User: The target is the dATP/dGTP diphosphohydrolase N-terminal domain-containing protein from a marine sediment metagenome.

Target sequence: MNERDRLLRTAIFDEIDTERKRDEELWGHEFDNKNTPNDWVTFVIWYLSRMADVNPLRRDGGKGYSTHYRLNIIKAAVVIVAAIEAFDRAQGAVKRHYE

Starting antibody Fv, numbered sequentially along each chain: VH: EVQLQQSGPVLVKPGASVKISCKASGYGSTLFLVHWVRQSNGKSLEWIGRIEVKDDKTSYKHNFKDKASLTVDKSSSTAYMELHSLTSEDSAVYYCARLLMEYWGQGTTLTVSS VL: QAVVTQESALTTSPGETVTLTCRSSTGAVGTDYTANWVQEKPDHLFTGLIAGTSIRLPGVPARFSGSLIGDKAALTITGAQTEDEAIYFCALEKDYVHVFGGGTKLTVL

Predicted starting complex, target first:
């Protein structure tokens, strides 16, 4: 992986982390821990379904996807991170059970 | 399971305002986005509007823009719809539904009668 | 404004495949609109089935699928069952505004 690709990926993760921290201020872990796997899937589906409002072949003369597309992809990723965090918090309690 | 519990039935006179609540509890209590829909006597459903919980962003069907006001209280997981200047034509069962309309409340019967 | 049109009633038998359609007077589903499908069972029991035109929601039986037929949304029940007797609504969304169709009463005999 060349340096340019590495720096690009690092910037993406920093953006996701920033948005994740912002969402923590709004929702908190108490809400996240009550979400079921189906809830998390539904929240991701919501953001992914917003991309149907965009026709990338016709907008901006086909120069690429709009900012709307990119924002929804990032938001979906942020939700996925929150889902993984909630899953890992629950697994920590299970591990103590086996000890 | 998700439980969307709506406030009880309401009987009011024309010209009144009413506020209907929709509370989520238990697993899946994160509302995220709430739709409001009504069903008049008969079969048809009318979408009224929706509210996004994160930023209070609202969207309304044009004919409800001055009729309904949507709010949400994140800390209590409760969405509210206030209906203004009620007439007998507003008599219906009002429903809340979450996000992708995957879960619905039990409905709130509103009767506007002289 | 958009008028969303559905068949008023359809009849099928257990084990058969039935398809319900939903169209807008002002645009194409898939290009201009996305569709949600909602089931109403007796005593006003509403349940979401499909979102984003083709995405089956968690917990919905696999016999339900959403698709496009030309510029219409379609809900297909492959191998209908007696418990599928219900009213099926579509809602079309454009620009954060939703419009319901009149609903299709499905009878399973």
């Amino acid at each position: 992986m060349n340096e340019r690709d590495r720096l690009l990926r690092t910037a993406i993760f920093d953006e996701i982390d920033t948005e994740r921290k912002r969402d923590e201020e709004l929702w908190g872990h108490e809400f996240d821990n009550k979400n079921t796997p189906n809830d998390w899937v539904t929240f991701v589906i919501w953001y992914l379904s917003r991309m149907a409002d965009v026709n990338p072949l016709r907008r901006d003369g086909g120069k690429g996807y709009s900012t709307h597309y990119r924002l929804n992809i990032i938001k979906a990723a942020v939700v996925i991170v929150a889902a993984i965090e909630a899953f890992d918090r629950a697994q920590g309690a299970v591990k103590r059970h086996y000890e | 399971e998700v439980q969307l519990q709506q406030s009880g039935p309401v009987l009011v006179k024309p010209g009144a305002s009413v506020k209907i609540s929709c509370k989520a509890s238990g697993y899946g209590s994160t509302l995220f986005l709430v739709h409001w829909v009504r069903q008049s006597n008969g079969k048809s459903l009318e979408w009224i509007g929706r509210i996004e919980v994160k930023d209070d962003k609202t969207s309304y069907k044009h004919n409800f823009k001055d009729k309904a006001s949507l709010t949400v209280d994140k800390s209590s997981s409760t969405a509210y719809m206030e209906l203004h200047s009620l007439t007998s034509e507003d008599s219906a069962v009002y429903y809340c539904a979450r996000l992708l309309m995957e879960y619905w409340g039990q409905g709130t019967t509103l009767t506007v009668s002289s | 404004q958009a008028v969303v049109t559905q068949e008023s009633a359809l009849t099928t038998s257990p084990g058969e495949t039935v398809t319900l359609t939903c169209r807008s007077s002002t645009g194409a589903v898939g290009t201009d609109y996305t569709a949600n499908w909602v089931q109403e069972k007796p005593d006003h029991l509403f349940t979401g089935l499909i979102a984003g035109t083709s995405i089956r929601l968690p917990g919905v039986p696999a016999r339900f699928s959403g698709s496009l037929i030309g510029d219409k949304a379609a809900l297909t029940i492959t191998g209908a069952q007696t418990e599928d007797e219900a009213i099926y609504f579509c809602a079309l969304e454009k620009d954060y505004v939703h419009v319901f169709g009149g609903g299709t009463k499905l009878t399973v005999l």

Model: All structures and binding outcomes here are predictions from modeled complexes, not measurements.

User: Could heavy-chain S29G with E102R boost binding?

Model: No, predicted binding drops. S29 grazes target F31 and K34, and E102 rests against target T42. The mutant cannot be placed reliably on the target, so the cause is unclear.

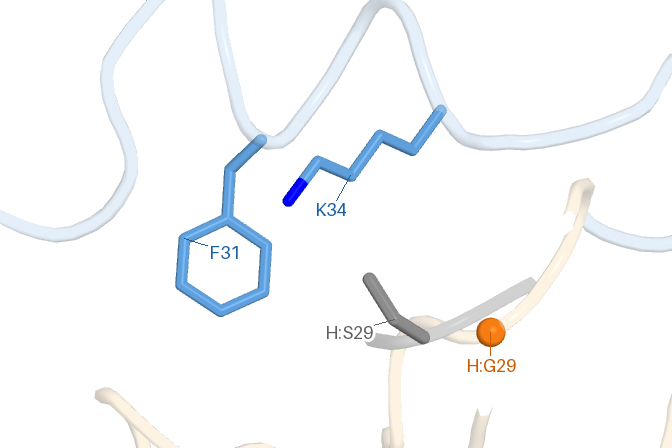
Heavy-chain S29G near target F31 and K34, with the old side chain gray, the new one orange and target residues blue. These views use one predicted model apiece and draw its polar contacts as dashes; the text counts only contacts that most of the models share.

User: True or false: heavy-chain Y27M with L99I binds about as well as the running best.

Model: False; it is predicted to bind better and becomes the running best. M27 keeps the contact with target T36, while I99 stays against target F43 and W46 but leaves T42. Branched isoleucine may suit that aromatic surface, though either mutation could be responsible.

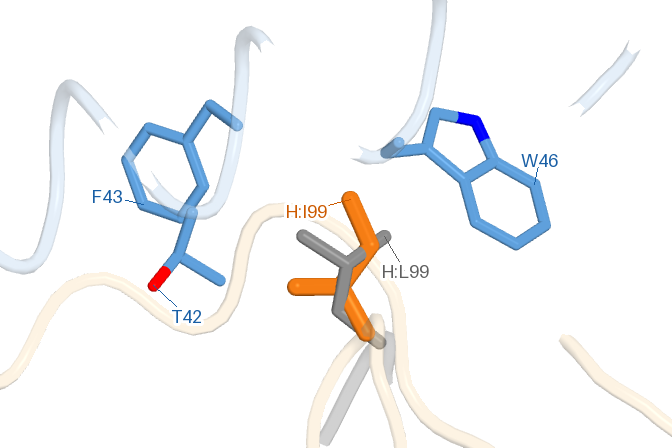
Heavy-chain L99I with target T42, F43 and W46.

User: Does light-chain E93D with Y96D loosen the hold?

Model: No, the predicted hold is about the same, so neither is kept. Both aspartates form salt bridges with target R50, which E93 only brushed and Y96 leaned on. Lost tyrosine packing and repulsion between D96 and target D53 may cancel the benefit.

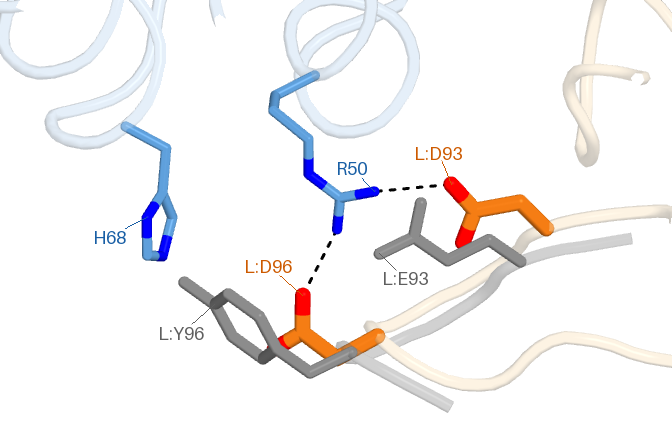
Light-chain Y96D and E93D with target R50 and H68.

User: Could light-chain E93D alone improve binding?

Model: No, binding is expected to stay level, and the running best stands. D93 again pairs with target R50 but also sits near negatively charged target D53, which may offset the attraction.

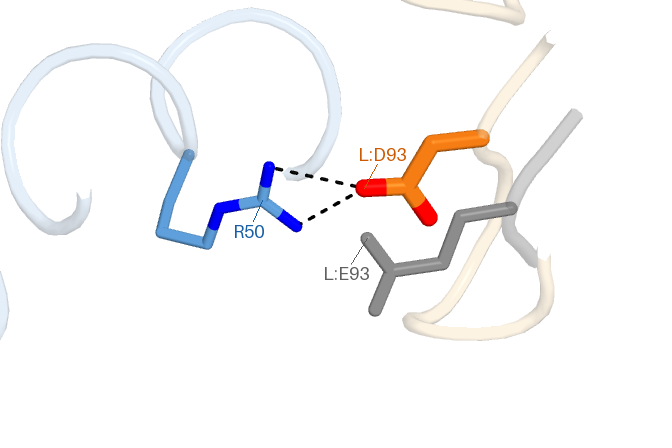
Light-chain E93D with target R50.

User: Heavy-chain L100A with light-chain D95M matches the running best. True or false?

Model: False; modeled binding improves, and both carry forward. L100 lies against target T42, I45 and W46, whereas A100 only skims T42 and W46. Light-chain 95, previously without a lasting contact, now reaches target H68, and heavy-chain E52 gains a salt bridge to target K75. The smaller alanine may let the binder settle differently, but the two effects cannot be separated.

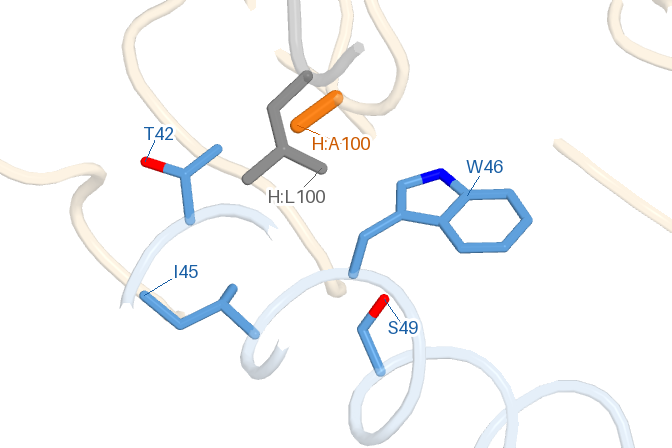
Heavy-chain L100A with target T42, I45, W46 and S49.

User: Does heavy-chain G28L with light-chain L57Y weaken the grip?

Model: Yes, the predicted grip weakens. Y57 fits more closely against target T42 and I45 than leucine does, but L28 loses glycine's backbone hydrogen bonds to target K34 and D39. A side chain there may obstruct the loop's close approach.

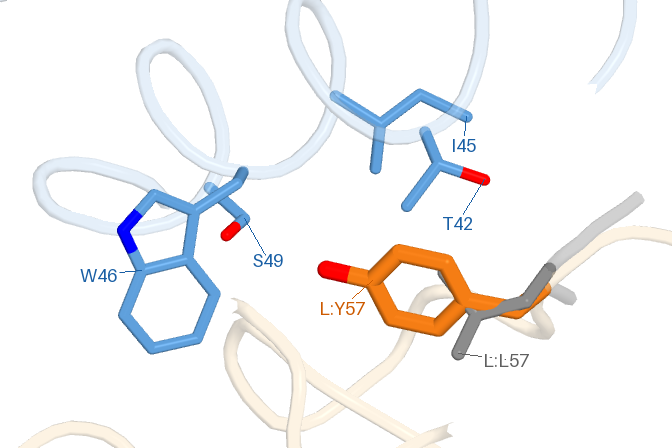
Light-chain L57Y with target T42, I45, W46 and S49.

User: Could heavy-chain T30K with F32I strengthen binding?

Model: No, predicted binding is level, so both are set aside. K30 keeps threonine's contact with target W27 and adds target F31 and a salt bridge to target D32, but approaches positive target R20. I32 retains target F43 and trades W27 and V79 for Y47. Gains and losses may balance.

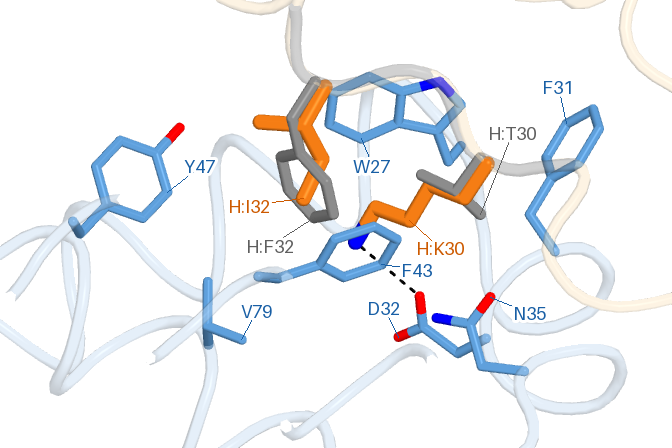
Heavy-chain T30K and F32I with target W27, F31, D32, F43, Y47 and V79.

User: True or false: heavy-chain D55N with light-chain P58S leaves binding about equal.

Model: False; predicted binding is far worse. Proline covers target N38, V41 and T42, while serine reaches only N38, albeit with a hydrogen bond. N55 loses a faint contact with target R22, and neighboring heavy-chain K54 loses its salt bridge to target E19. Both lost packing and lost charge pairing could matter.

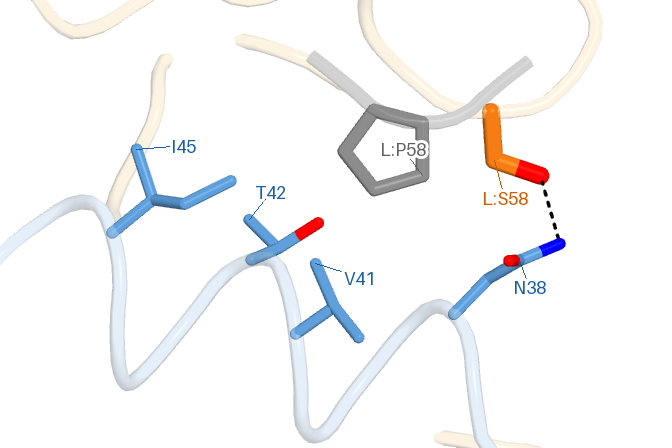
Light-chain P58S with target N38, V41, T42 and I45.

User: Does heavy-chain T30K alone reduce the hold?

Model: Yes, the modeled hold is reduced. Lysine again pairs with target D32 near target R20, while heavy-chain F32 loses target W27 and heavy-chain K54 loses target L26. The long side chain may disturb nearby packing, a cost that F32I apparently offsets in the double mutant.

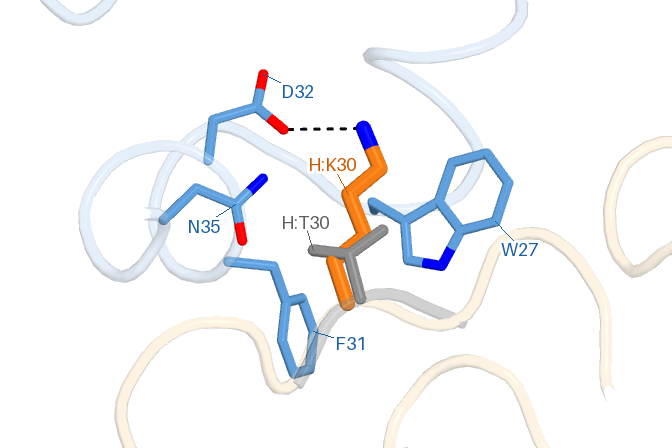
Heavy-chain T30K with target W27, F31, D32 and N35.

User: Could light-chain E93D with Y96D boost binding on the present running best?

Model: Yes, this time it is predicted to, and both are kept. D93 retains the salt bridge to target R50 without E93's closeness to target D53, and light-chain K94 no longer sits near like-charged target R58. D96 largely gives up tyrosine's contacts with target R50 and H68. Reduced repulsion may explain the gain, which evidently depends on the surrounding sequence.

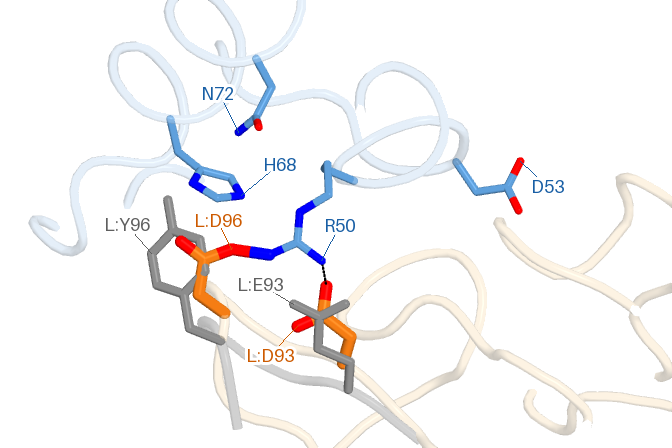
Light-chain Y96D and E93D with target R50, D53 and H68.

User: Light-chain S54R binds about as well as the running best. True or false?

Model: False; it is predicted to bind better and becomes the running best. Serine makes no lasting contact, whereas the long, positive arginine reaches target D53 in a salt bridge. With only one mutation, that bridge is a plausible cause.

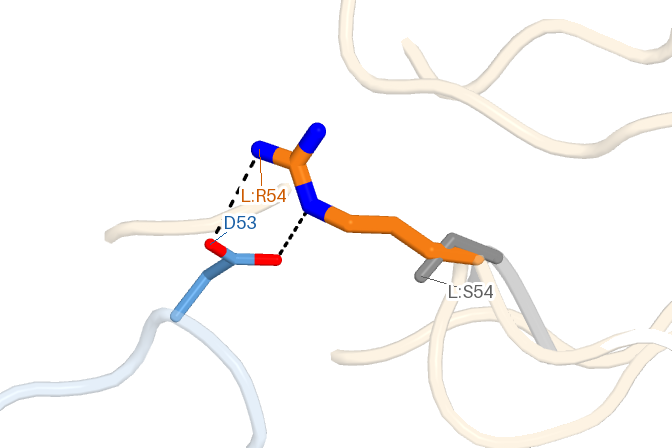
Light-chain S54R with target D53.

User: Does heavy-chain I99L with light-chain M95S loosen the hold?

Model: Yes, the predicted hold is far weaker. L99 keeps target F43 and W46 but swaps Y47 for T42, and heavy-chain E52 also loses target Y47. Small, polar S95 abandons methionine's packing against target Y65 and H68. Either loss of aromatic contact could contribute.

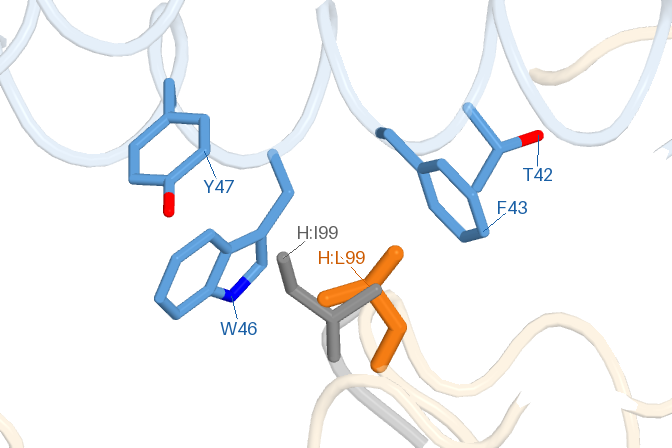
Heavy-chain I99L with target T42, F43, W46 and Y47.

User: Could heavy-chain G28D with light-chain D96E improve binding?

Model: No, it is predicted to reduce binding. The longer E96 gains packing against target H68, but D28 loses the backbone hydrogen bonds to target K34 and D39, despite new bonds from neighboring residues. This echoes G28L and suggests that the position needs glycine, though neither replacement appears alone.

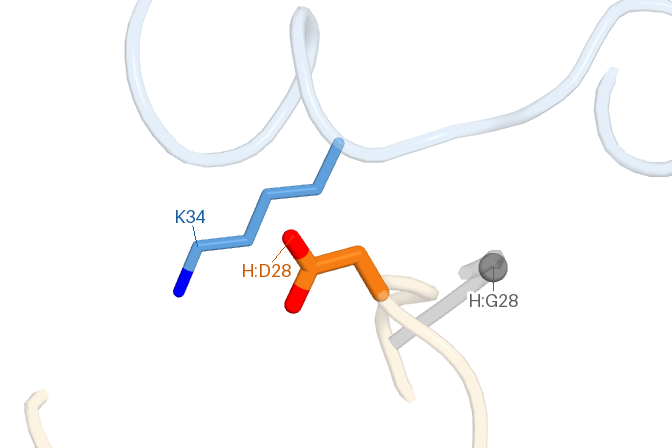
Heavy-chain G28D near target K34, with the old binder laid onto the new pose.

User: True or false: heavy-chain F32L with light-chain A51L binds about equally.

Model: True, in the predictions, so the running best stays. L32 keeps target W27 and F43 but loses Y47 and V79. L51 settles against target I45 and W46, where alanine only grazes I45 and S49. Packing gained at one site may replace packing lost at the other.

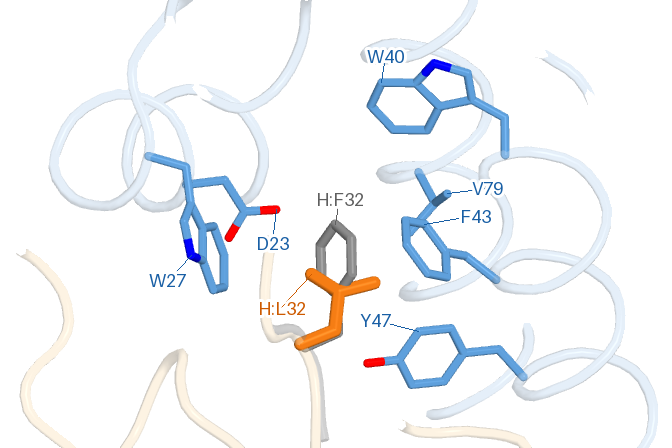
Heavy-chain F32L with target W27, F43, Y47 and V79.

User: Does light-chain G30Y with D93Y weaken the grip?

Model: Yes, the predicted grip is far weaker, and the binder shifts. Y30 loses glycine's backbone hydrogen bond to target V54. Y93 touches and hydrogen-bonds to target R50 but cannot form aspartate's salt bridge. The bulky rings may displace the binder, since heavy-chain G28 also loses its bond to target K34.

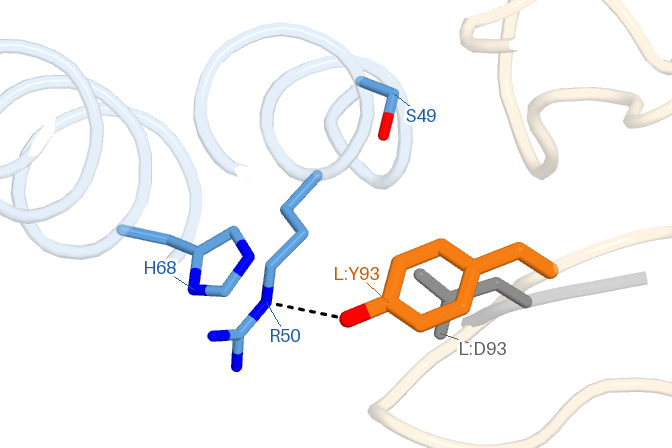
Light-chain D93Y with target S49, R50 and H68.

User: Could heavy-chain F32I with light-chain M95D boost binding?

Model: No, predicted binding falls sharply. I32 keeps target F43 and Y47 but loses W27 and V79. D95 trades packing against target Y65 and H68 for a salt bridge to target R58, and light-chain G30 and T31 lose backbone hydrogen bonds to the target. F32I is tolerated in an earlier mutant, so suspicion falls more on losing methionine.

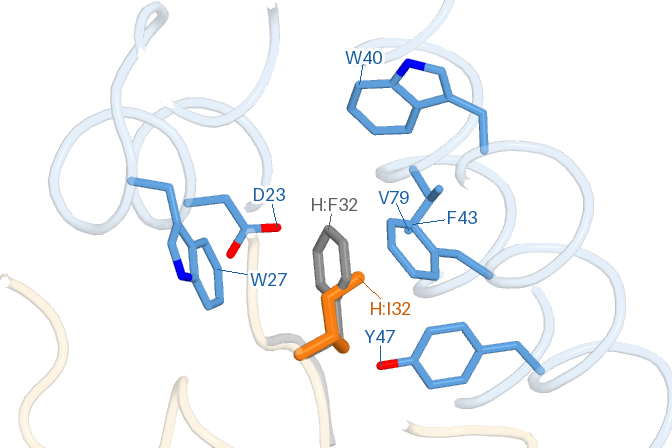
Heavy-chain F32I with target W27, F43, Y47 and V79.

User: Which design is best overall?

Model: The one carrying heavy-chain Y27M, L99I and L100A with light-chain S54R, E93D, D95M and Y96D. It is predicted to bind far better than the start, with a confidently modeled interface.

Final sequences: VH: EVQLQQSGPVLVKPGASVKISCKASGMGSTLFLVHWVRQSNGKSLEWIGRIEVKDDKTSYKHNFKDKASLTVDKSSSTAYMELHSLTSEDSAVYYCARIAMEYWGQGTTLTVSS VL: QAVVTQESALTTSPGETVTLTCRSSTGAVGTDYTANWVQEKPDHLFTGLIAGTRIRLPGVPARFSGSLIGDKAALTITGAQTEDEAIYFCALDKMDVHVFGGGTKLTVL

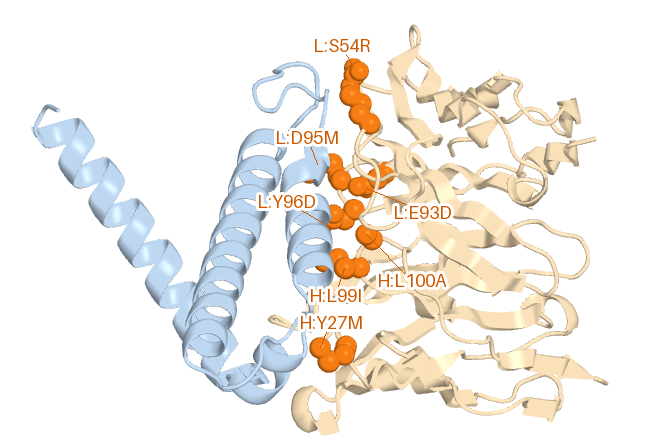
The final complex, with the target pale blue, the binder pale orange and side chains that differ from the start as orange spheres.

User: What does this target want from a binder?

Model: The predictions favor hydrophobic packing on the target's helical aromatics: heavy-chain F32 and I99 around target F43, W46 and Y47, with small A100 beside W46. Light-chain M95 covers target Y65 and H68, and light-chain P58 covers target N38 and V41.

Around these, they favor complementary charges: light-chain R54 with target D53, light-chain D93 with target R50, heavy-chain R98 with target D39, heavy-chain E52 with target K75, and heavy-chain K54 with target E19 and D23. Glycines at heavy-chain 28 and light-chain 30 appear to allow close backbone hydrogen bonding.

They disfavor replacing those glycines, lysine alone at heavy-chain 30, and small polar residues at light-chain 58 or 95, though most of this evidence comes from paired mutations. A new salt bridge seems most useful when it neither costs packing nor brings like charges together.